Biochemist: Which surface does this nanobody cover on its target, a DUF3489 domain-containing protein from Alphaproteobacteria?

The target: MKKPISKAKRLSKKDQLLGMLRRKNGASIAEMMKATGWQEHTVRGFLSATIRKKLGLNLCSDEATGSKRRYHVA

The starting nanobody: QVQLVESGGGLVQAGDSLRVSCAGSGFDFFYYIMGWFRQAPGKEREFVASIFSFIYTDYADSVRGRFTISRDNAESMMYLQMNSLKPEDTAVYYCAARRVGRGSNSLRGNPDYWGQGTQVTVSS

Predicted structure:
């Protein structure tokens, strides 16, 4: 079985985002857009439809506003 | 139509390593906790290891430090690397899966799906 060149390149965009959300400091929308190449609405749709609804995970955010707000999964 | 098929079992000597594999079909691995159970003759099936995403792993105490679970969602494969094998690791190893977000998010309880098993035999 062929090993992947790097773990980041082998991970699907969904897997990469879930990993970012599980980090202690989470991630901002801009960071998630940069990591995936997704538009903002696609990232926000993923957070609401996939993370919160389909996976049933507890999506939280800090008190920062706008582009500085950081999201994480508790 | 979830299907799980194990492979890679065999006969090895104590101290050897072995890797068993589980091929999945009929579902998207992203939404599932995947893992391994094993059953030795005359004993109950017991939890071995589980993985959700690439970083949320869980291991039974008896295998922690010797076994490593991993997965490749692009190829719908899950693996168990078993190092420093002991005769007491002899068992049929079963691939198992449970959908996240439908109650308990732990594989230790009641997996939804099982494979047919692959025999691992460790001789002294």
């Amino acid at each position: 079985m062929k090993k992947p060149i790097s773990k980041a390149k082998r991970l699907s965009k969904k897997d990469q985002l879930l990993g970012m959300l599980r980090r202690k400091n989470g991630a901002s929308i801009a960071e998630m857009m940069k990591a995936t190449g997704w538009q903002e609405h696609t990232v926000r749709g993923f957070l609401s439809a996939t993370i919160r609804k389909k996976l049933g995970l507890n999506l939280c955010s800090d008190e920062a506003t706008g582009s500085k707000r950081r999201y994480h999964v508790a | 139509q979830v299907q799980l098929v194990e492979s890679g079992g065999g006969l090895v000597q104590a101290g050897d390593s072995l890797r068993v594999s589980c091929a999945g079909s009929g579902f998207d691995f992203f939404y599932y906790i995947m893992g391994w159970f094993r059953q030795a003759p005359g004993k109950e099936r017991e939890f071995v290891a589980s993985i959700f995403s690439f970083i949320y792993t869980d291991y039974a105490d008896s295998v922690r430090g010797r076994f490593t679970i991993s997965r490749d969602n692009a190829e719908s494969m899950m693996y168990l690397q078993m190092n420093s094998l002991k005769p007491e690791d002899t068992a049929v190893y079963y691939c198992a899966a449970r959908r996240v977000g439908r109650g308990s998010n732990s594989l230790r309880g009641n997996p939804d799906y099982w494979g047919q098993g692959t025999q691992v035999t460790v001789s002294s």

Structural biologist: A mostly helical patch, where the target's Leu18 and Leu55 lie among charged Lys14, Asp15, Arg22 and Lys54. All structures and binding changes here are computed, not measured in the lab. Numbering is sequential along each chain, not an antibody scheme. Each step makes swaps in the nanobody and is compared with the parent sequence, the best so far.

Biochemist: Start with Y31S, S53N and V100H. Tyr31 in CDR1 rests on target Thr50, Lys54 and Leu55, Ser53 in CDR2 grazes Asp15 and Leu18, and Val100 in CDR3 meets Leu55. Do these swaps reduce affinity?

Structural biologist: Yes, predicted affinity falls sharply, and no reliable pose emerges. Losing a ring and putting polar groups beside leucines could both hurt.

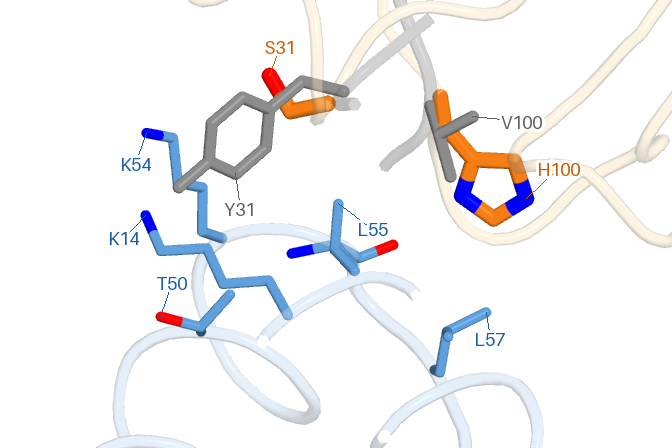
Y31S and V100H near target Thr50, Lys54 and Leu55, with old side chains gray, new ones orange and target residues blue. Throughout, dashed lines are the polar contacts of just the one model drawn; a bond that most other predictions lack is treated as absent in the text.

Biochemist: How do F30Y, S53R and V100K alter recognition? Phe30 in CDR1 lies against target Lys14, Asp15, Leu18, Phe46, Thr50 and Leu55; Ser53 and Val100 sit as before.

Structural biologist: Predicted recognition worsens greatly, with no convincing placement. Added positive charges may suit this lysine-rich patch poorly.

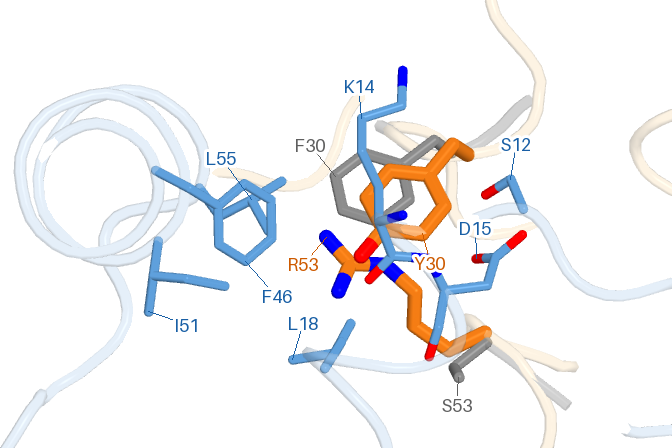
F30Y and S53R, overlaid on the parent's pose, near target Lys14, Asp15, Leu18 and Leu55.

Biochemist: Would I regret ordering S53T with V100A, at those same positions beside target Leu18 and Leu55?

Structural biologist: No, predicted binding improves, and both carry forward. Thr53 packs against target Leu18, perhaps through its extra methyl, while Ala100 still reaches Leu55. The binder's Phe52 shifts from Leu18 to Leu57. Neither swap can take sole credit.

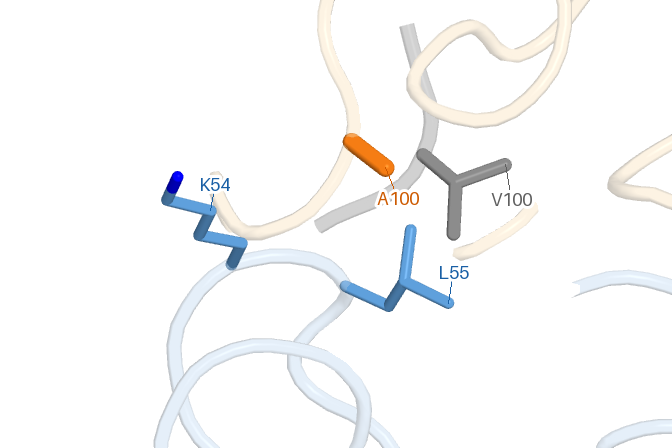
V100A near target Lys54 and Leu55.

Biochemist: Do I55Y and N105Q reduce affinity? Ile55 in CDR2 touches target Leu18 and Arg22; Asn105 in CDR3 skims Leu57.

Structural biologist: No, predicted affinity rises, and both stay. Tyr55 keeps those partners and adds target Gly19, where the absent side chain may leave room for a ring. Gln105 remains peripheral, though its share is unknown.

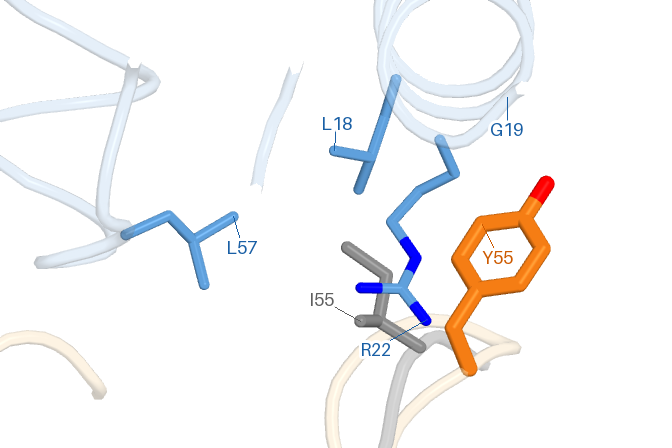
I55Y near target Leu18, Gly19 and Arg22.

Biochemist: What do F30L, F52N and Y55F do to recognition? Phe30 spans target Lys14 to Leu55, Phe52 in CDR2 covers Leu55 and Leu57, and Tyr55 covers Leu18, Gly19 and Arg22.

Structural biologist: It is far worse in the prediction, with no dependable pose. Removing two rings from around target Leu55 plausibly strips away hydrophobic packing.

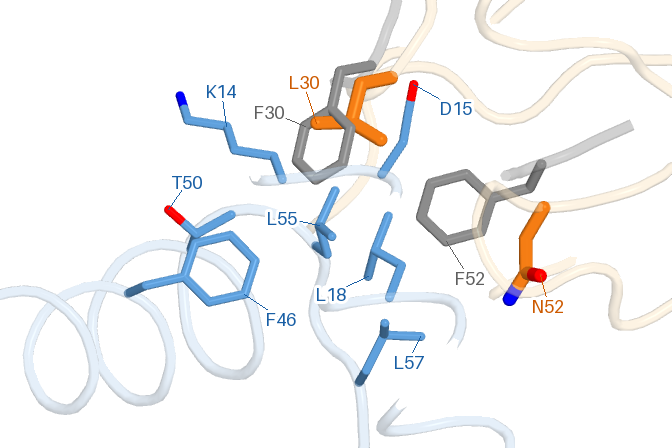
F30L and F52N near target Lys14, Phe46, Leu55 and Leu57.

Biochemist: Would I regret D28Q, Y31R and A100G? Asp28 in CDR1 forms a salt bridge with target Lys14, Tyr31 leans on Lys54, and Ala100 on Leu55.

Structural biologist: Probably; predicted binding is much worse, and the placement is uncertain. The swaps remove a favorable charge, put a positive one near target Lys54 and delete a methyl; any might contribute.

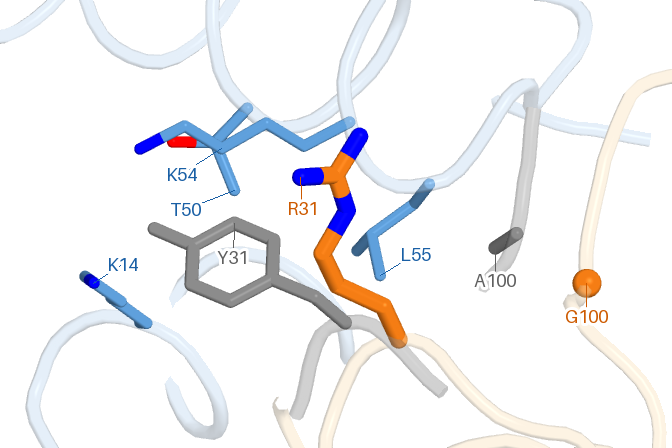
Y31R and A100G near target Lys14, Lys54 and Leu55.

Biochemist: Does F30Y alone reduce affinity? Phe30 currently contacts target Lys14, Asp15, Phe46, Thr50 and Leu55.

Structural biologist: Yes, modelled affinity decreases. Tyr30 keeps only Lys14 and Leu55. The binder's Tyr31 and Tyr55 gain hydrogen bonds, but its Asp28 salt bridge and Asn73 hydrogen bond to target Asp15 disappear. In this parent, accommodating the hydroxyl seems to cost more than it returns.

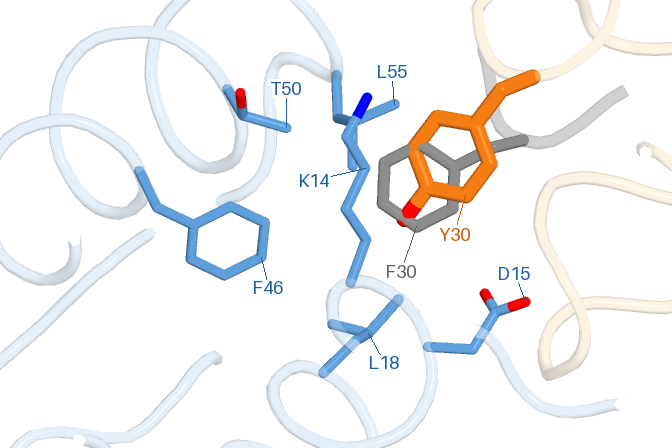
F30Y near target Lys14, Asp15, Phe46, Thr50 and Leu55.

Biochemist: How does F54I alter recognition? Phe54 in CDR2 sits on target Leu11 and Asp15.

Structural biologist: Predicted recognition improves, so it joins the parent sequence. Ile54 keeps both partners. The binder's Tyr55 gains a hydrogen bond to the target's Asp15 backbone and Tyr31 regains Thr50, although Phe30 loses Phe46. A smaller, branched side chain may let the loop settle better.

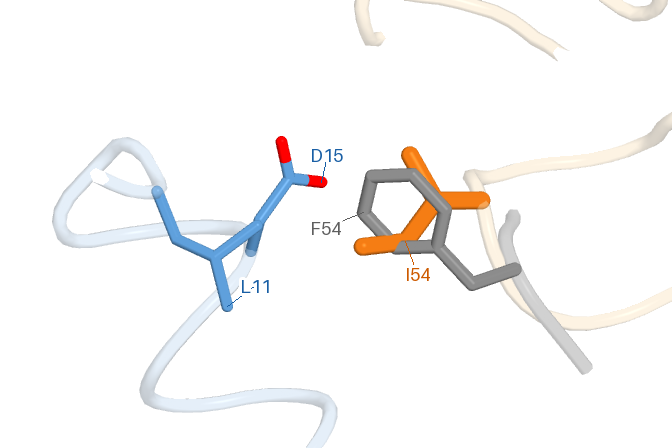
F54I near target Leu11 and Asp15.

Biochemist: Are F30L and Y56H an order I'd regret? Phe30 touches target Lys14, Asp15, Thr50 and Leu55. Tyr56 in CDR2 packs against Arg22 and Leu57, and hydrogen-bonds to Arg22.

Structural biologist: Probably; computed binding drops steeply. Leu30 retains only target Lys14, His56 keeps just the hydrogen bond, and the binder's Asp28 salt bridge goes. Both replacements probably cover too little surface.

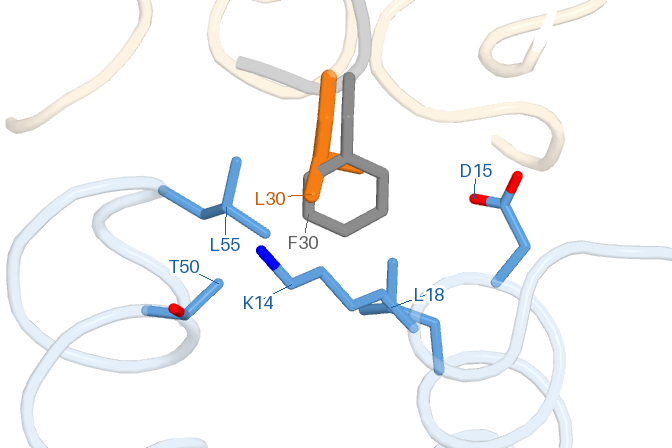
F30L near target Lys14, Asp15, Thr50 and Leu55.

Biochemist: Does Y31W reduce affinity? Tyr31 lies on target Thr50 and Lys54.

Structural biologist: Yes, affinity is predicted to decrease. Trp31 holds Lys54 but loses Thr50, even as the binder's Phe30 recovers Phe46. The bulkier ring may fit this edge less well.

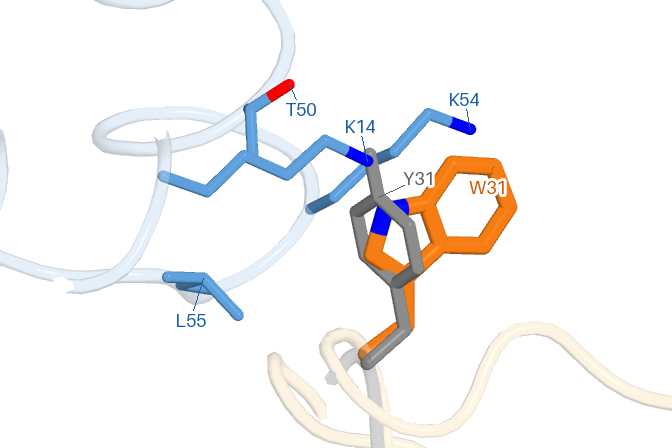
Y31W near target Thr50 and Lys54.

Biochemist: How is recognition with T53A, Y56F and R98K? Thr53 meets target Leu18, Tyr56 holds Arg22 and Leu57, and Arg98 in CDR3 has no lasting contact.

Structural biologist: Much poorer, by prediction. Ala53 hardly reaches target Leu18, Phe56 loses Leu57 and the Arg22 hydrogen bond, and Lys98 stays clear. Thinner CDR2 contacts are a likely cause, though Lys98 could affect loop shape.

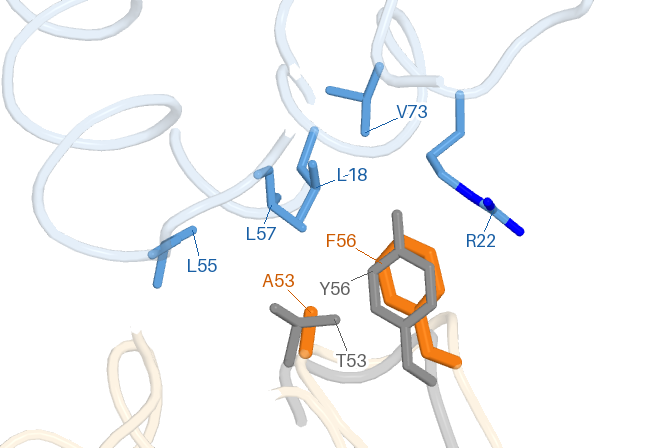
Y56F and T53A near target Leu18, Arg22 and Leu57.

Biochemist: Would I regret F30K with Y31L? Between them, those rings cover target Lys14, Asp15, Thr50, Lys54 and Leu55.

Structural biologist: Probably; expected binding is far weaker, without a trustworthy pose. CDR1 loses both rings and brings a positive charge toward target Lys14, a plausible double penalty.

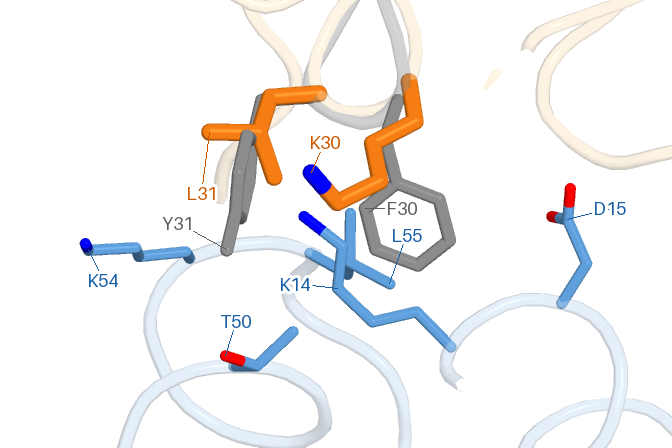
F30K and Y31L, overlaid on the parent's pose, near target Lys14, Lys54 and Leu55.

Biochemist: Do F52L and I54F reduce affinity? Phe52 rests on target Leu55 and Leu57, Ile54 on Leu11 and Asp15.

Structural biologist: Yes, predicted affinity falls a long way. Leu52 only brushes the two leucines, suggesting a ring's reach matters. Phe54 keeps the same partners, but the binder's Tyr55 loses its backbone hydrogen bond, consistent with the earlier preference for isoleucine.

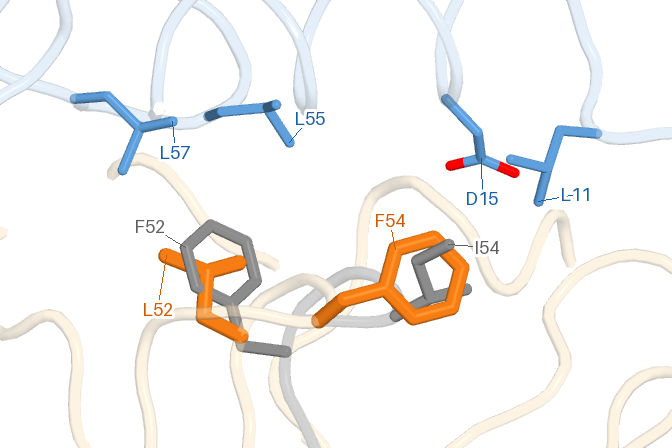
I54F and F52L near target Leu11, Asp15, Leu55 and Leu57.

Biochemist: How do F30Y, Y56W and R99E alter recognition? Phe30 touches target Lys14, Asp15, Thr50 and Leu55, Tyr56 holds Arg22 and Leu57, and Arg99 in CDR3 sits near the like-charged Lys54.

Structural biologist: Predicted recognition improves, and all three carry forward. Trp56 spreads over target Leu18, Arg22, Leu57 and Val73. Tyr30 packs against Lys14 and Leu55 and hydrogen-bonds to Asp15. Glu99 makes no stable contact but presumably relieves repulsion. The binder's Asp28 salt bridge is lost. Since F30Y alone hurt earlier, it may depend on its new surroundings or simply be outweighed.

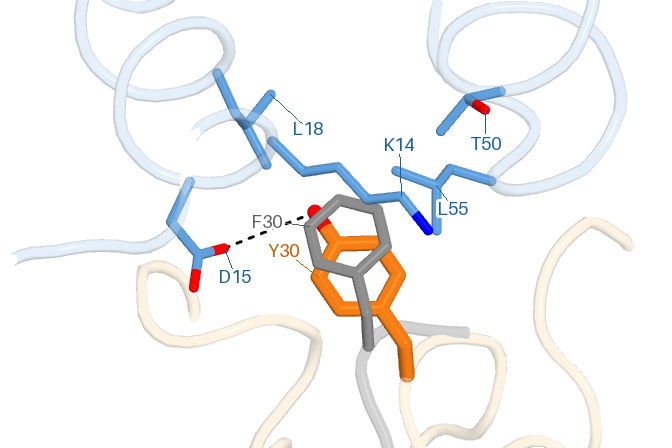
F30Y near target Lys14, Asp15 and Leu55.

Biochemist: Would I regret T53N? Thr53 now touches target Leu18 and Leu55.

Structural biologist: Probably; modelled binding gets much worse. Asn53 keeps only Leu18, while the binder's Tyr30 loses its hydrogen bond and Trp56 loses target Leu57. An amide between leucines seems a poor substitute for threonine's compact branch.

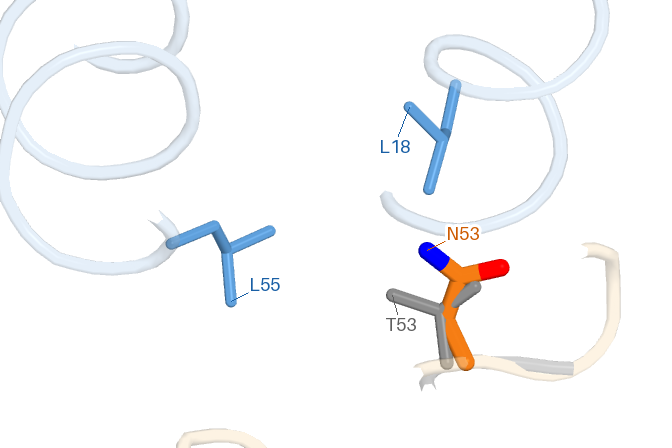
T53N near target Leu18 and Leu55.

Biochemist: Do Y30F and Y55G reduce affinity? Tyr30 touches target Lys14 and Leu55 and bonds to Asp15. Tyr55 covers Asp15, Leu18, Gly19 and Arg22, bonding to the Asp15 backbone.

Structural biologist: Yes, severely in the prediction. Phe30 packs broadly, but Gly55 scarcely reaches target Arg22, and the binder's Phe52 leaves both leucines. I suspect the missing Tyr55 ring, though it isn't tested alone.

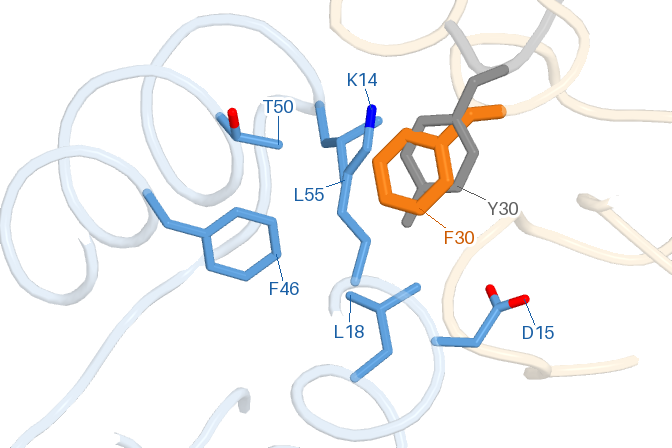
Y30F near target Lys14, Leu18, Phe46, Thr50 and Leu55.

Biochemist: How does recognition change with Y30F and W56F? Tyr30 bonds to target Asp15, and Trp56 spans Leu18, Arg22, Leu57 and Val73.

Structural biologist: It is predicted to worsen. Phe30 trades its hydrogen bond for packing on Asp15 and Thr50, and the binder's Asp28 salt bridge returns, but Phe56 keeps only target Arg22. Tryptophan's broad coverage may be the greater loss.

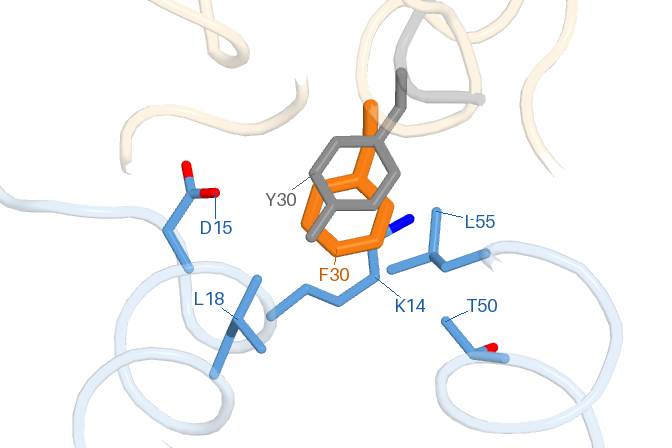
Y30F near target Lys14, Asp15, Thr50 and Leu55.

Biochemist: Would I regret Y30K, replacing the ring that touches target Lys14, Asp15 and Leu55?

Structural biologist: Probably; predicted binding deteriorates greatly, and no credible pose remains. Lysine likely loses the ring's packing and repels target Lys14.

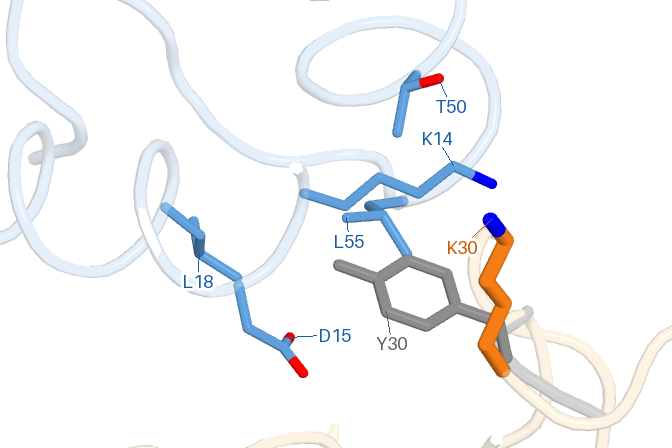
Y30K, overlaid on the parent's pose, near target Lys14, Asp15 and Leu55.

Biochemist: Which design comes out best?

Structural biologist: The one carrying F30Y, S53T, F54I, I55Y, Y56W, R99E, V100A and N105Q. It is predicted to bind far better than the start, with a confidently modelled interface.

Its sequence: QVQLVESGGGLVQAGDSLRVSCAGSGFDFYYYIMGWFRQAPGKEREFVASIFTIYWTDYADSVRGRFTISRDNAESMMYLQMNSLKPEDTAVYYCAAREAGRGSQSLRGNPDYWGQGTQVTVSS

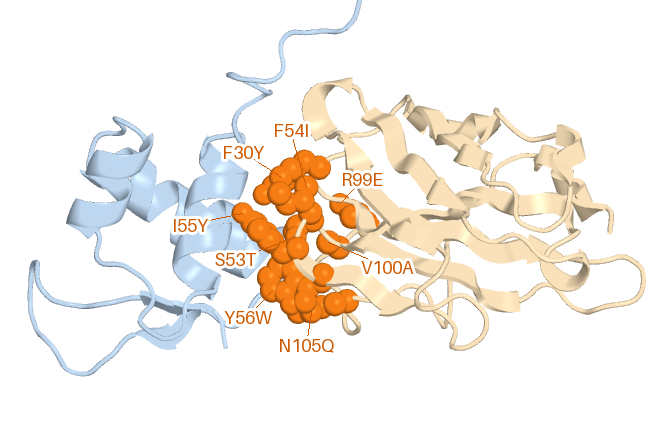
The whole final complex, with the target pale blue, the binder pale orange and side chains that differ from the start as orange spheres.

Biochemist: So what does this target want?

Structural biologist: The predictions favor aromatic coverage from CDR1 and CDR2. In CDR1, that means a ring at 30 against target Lys14 and Leu55, with tyrosine or phenylalanine depending on context, and Tyr31 along Thr50 and Lys54. In CDR2, it means Phe52 over target Leu55 and Leu57, Tyr55 over Gly19 and Trp56 across Leu18, Arg22 and Val73, with compact, branched Thr53 and Ile54 between the rings. In CDR3, alanine suffices at 100, and removing the positive charge at 99 may help.

Many of these preferences rest on combined swaps, so individual credit is tentative. The predictions argue against shrinking the rings at 30, 52, 55 and 56, enlarging 31 to tryptophan, putting asparagine at 53, or placing positive charge near the target's Lys14 and Lys54.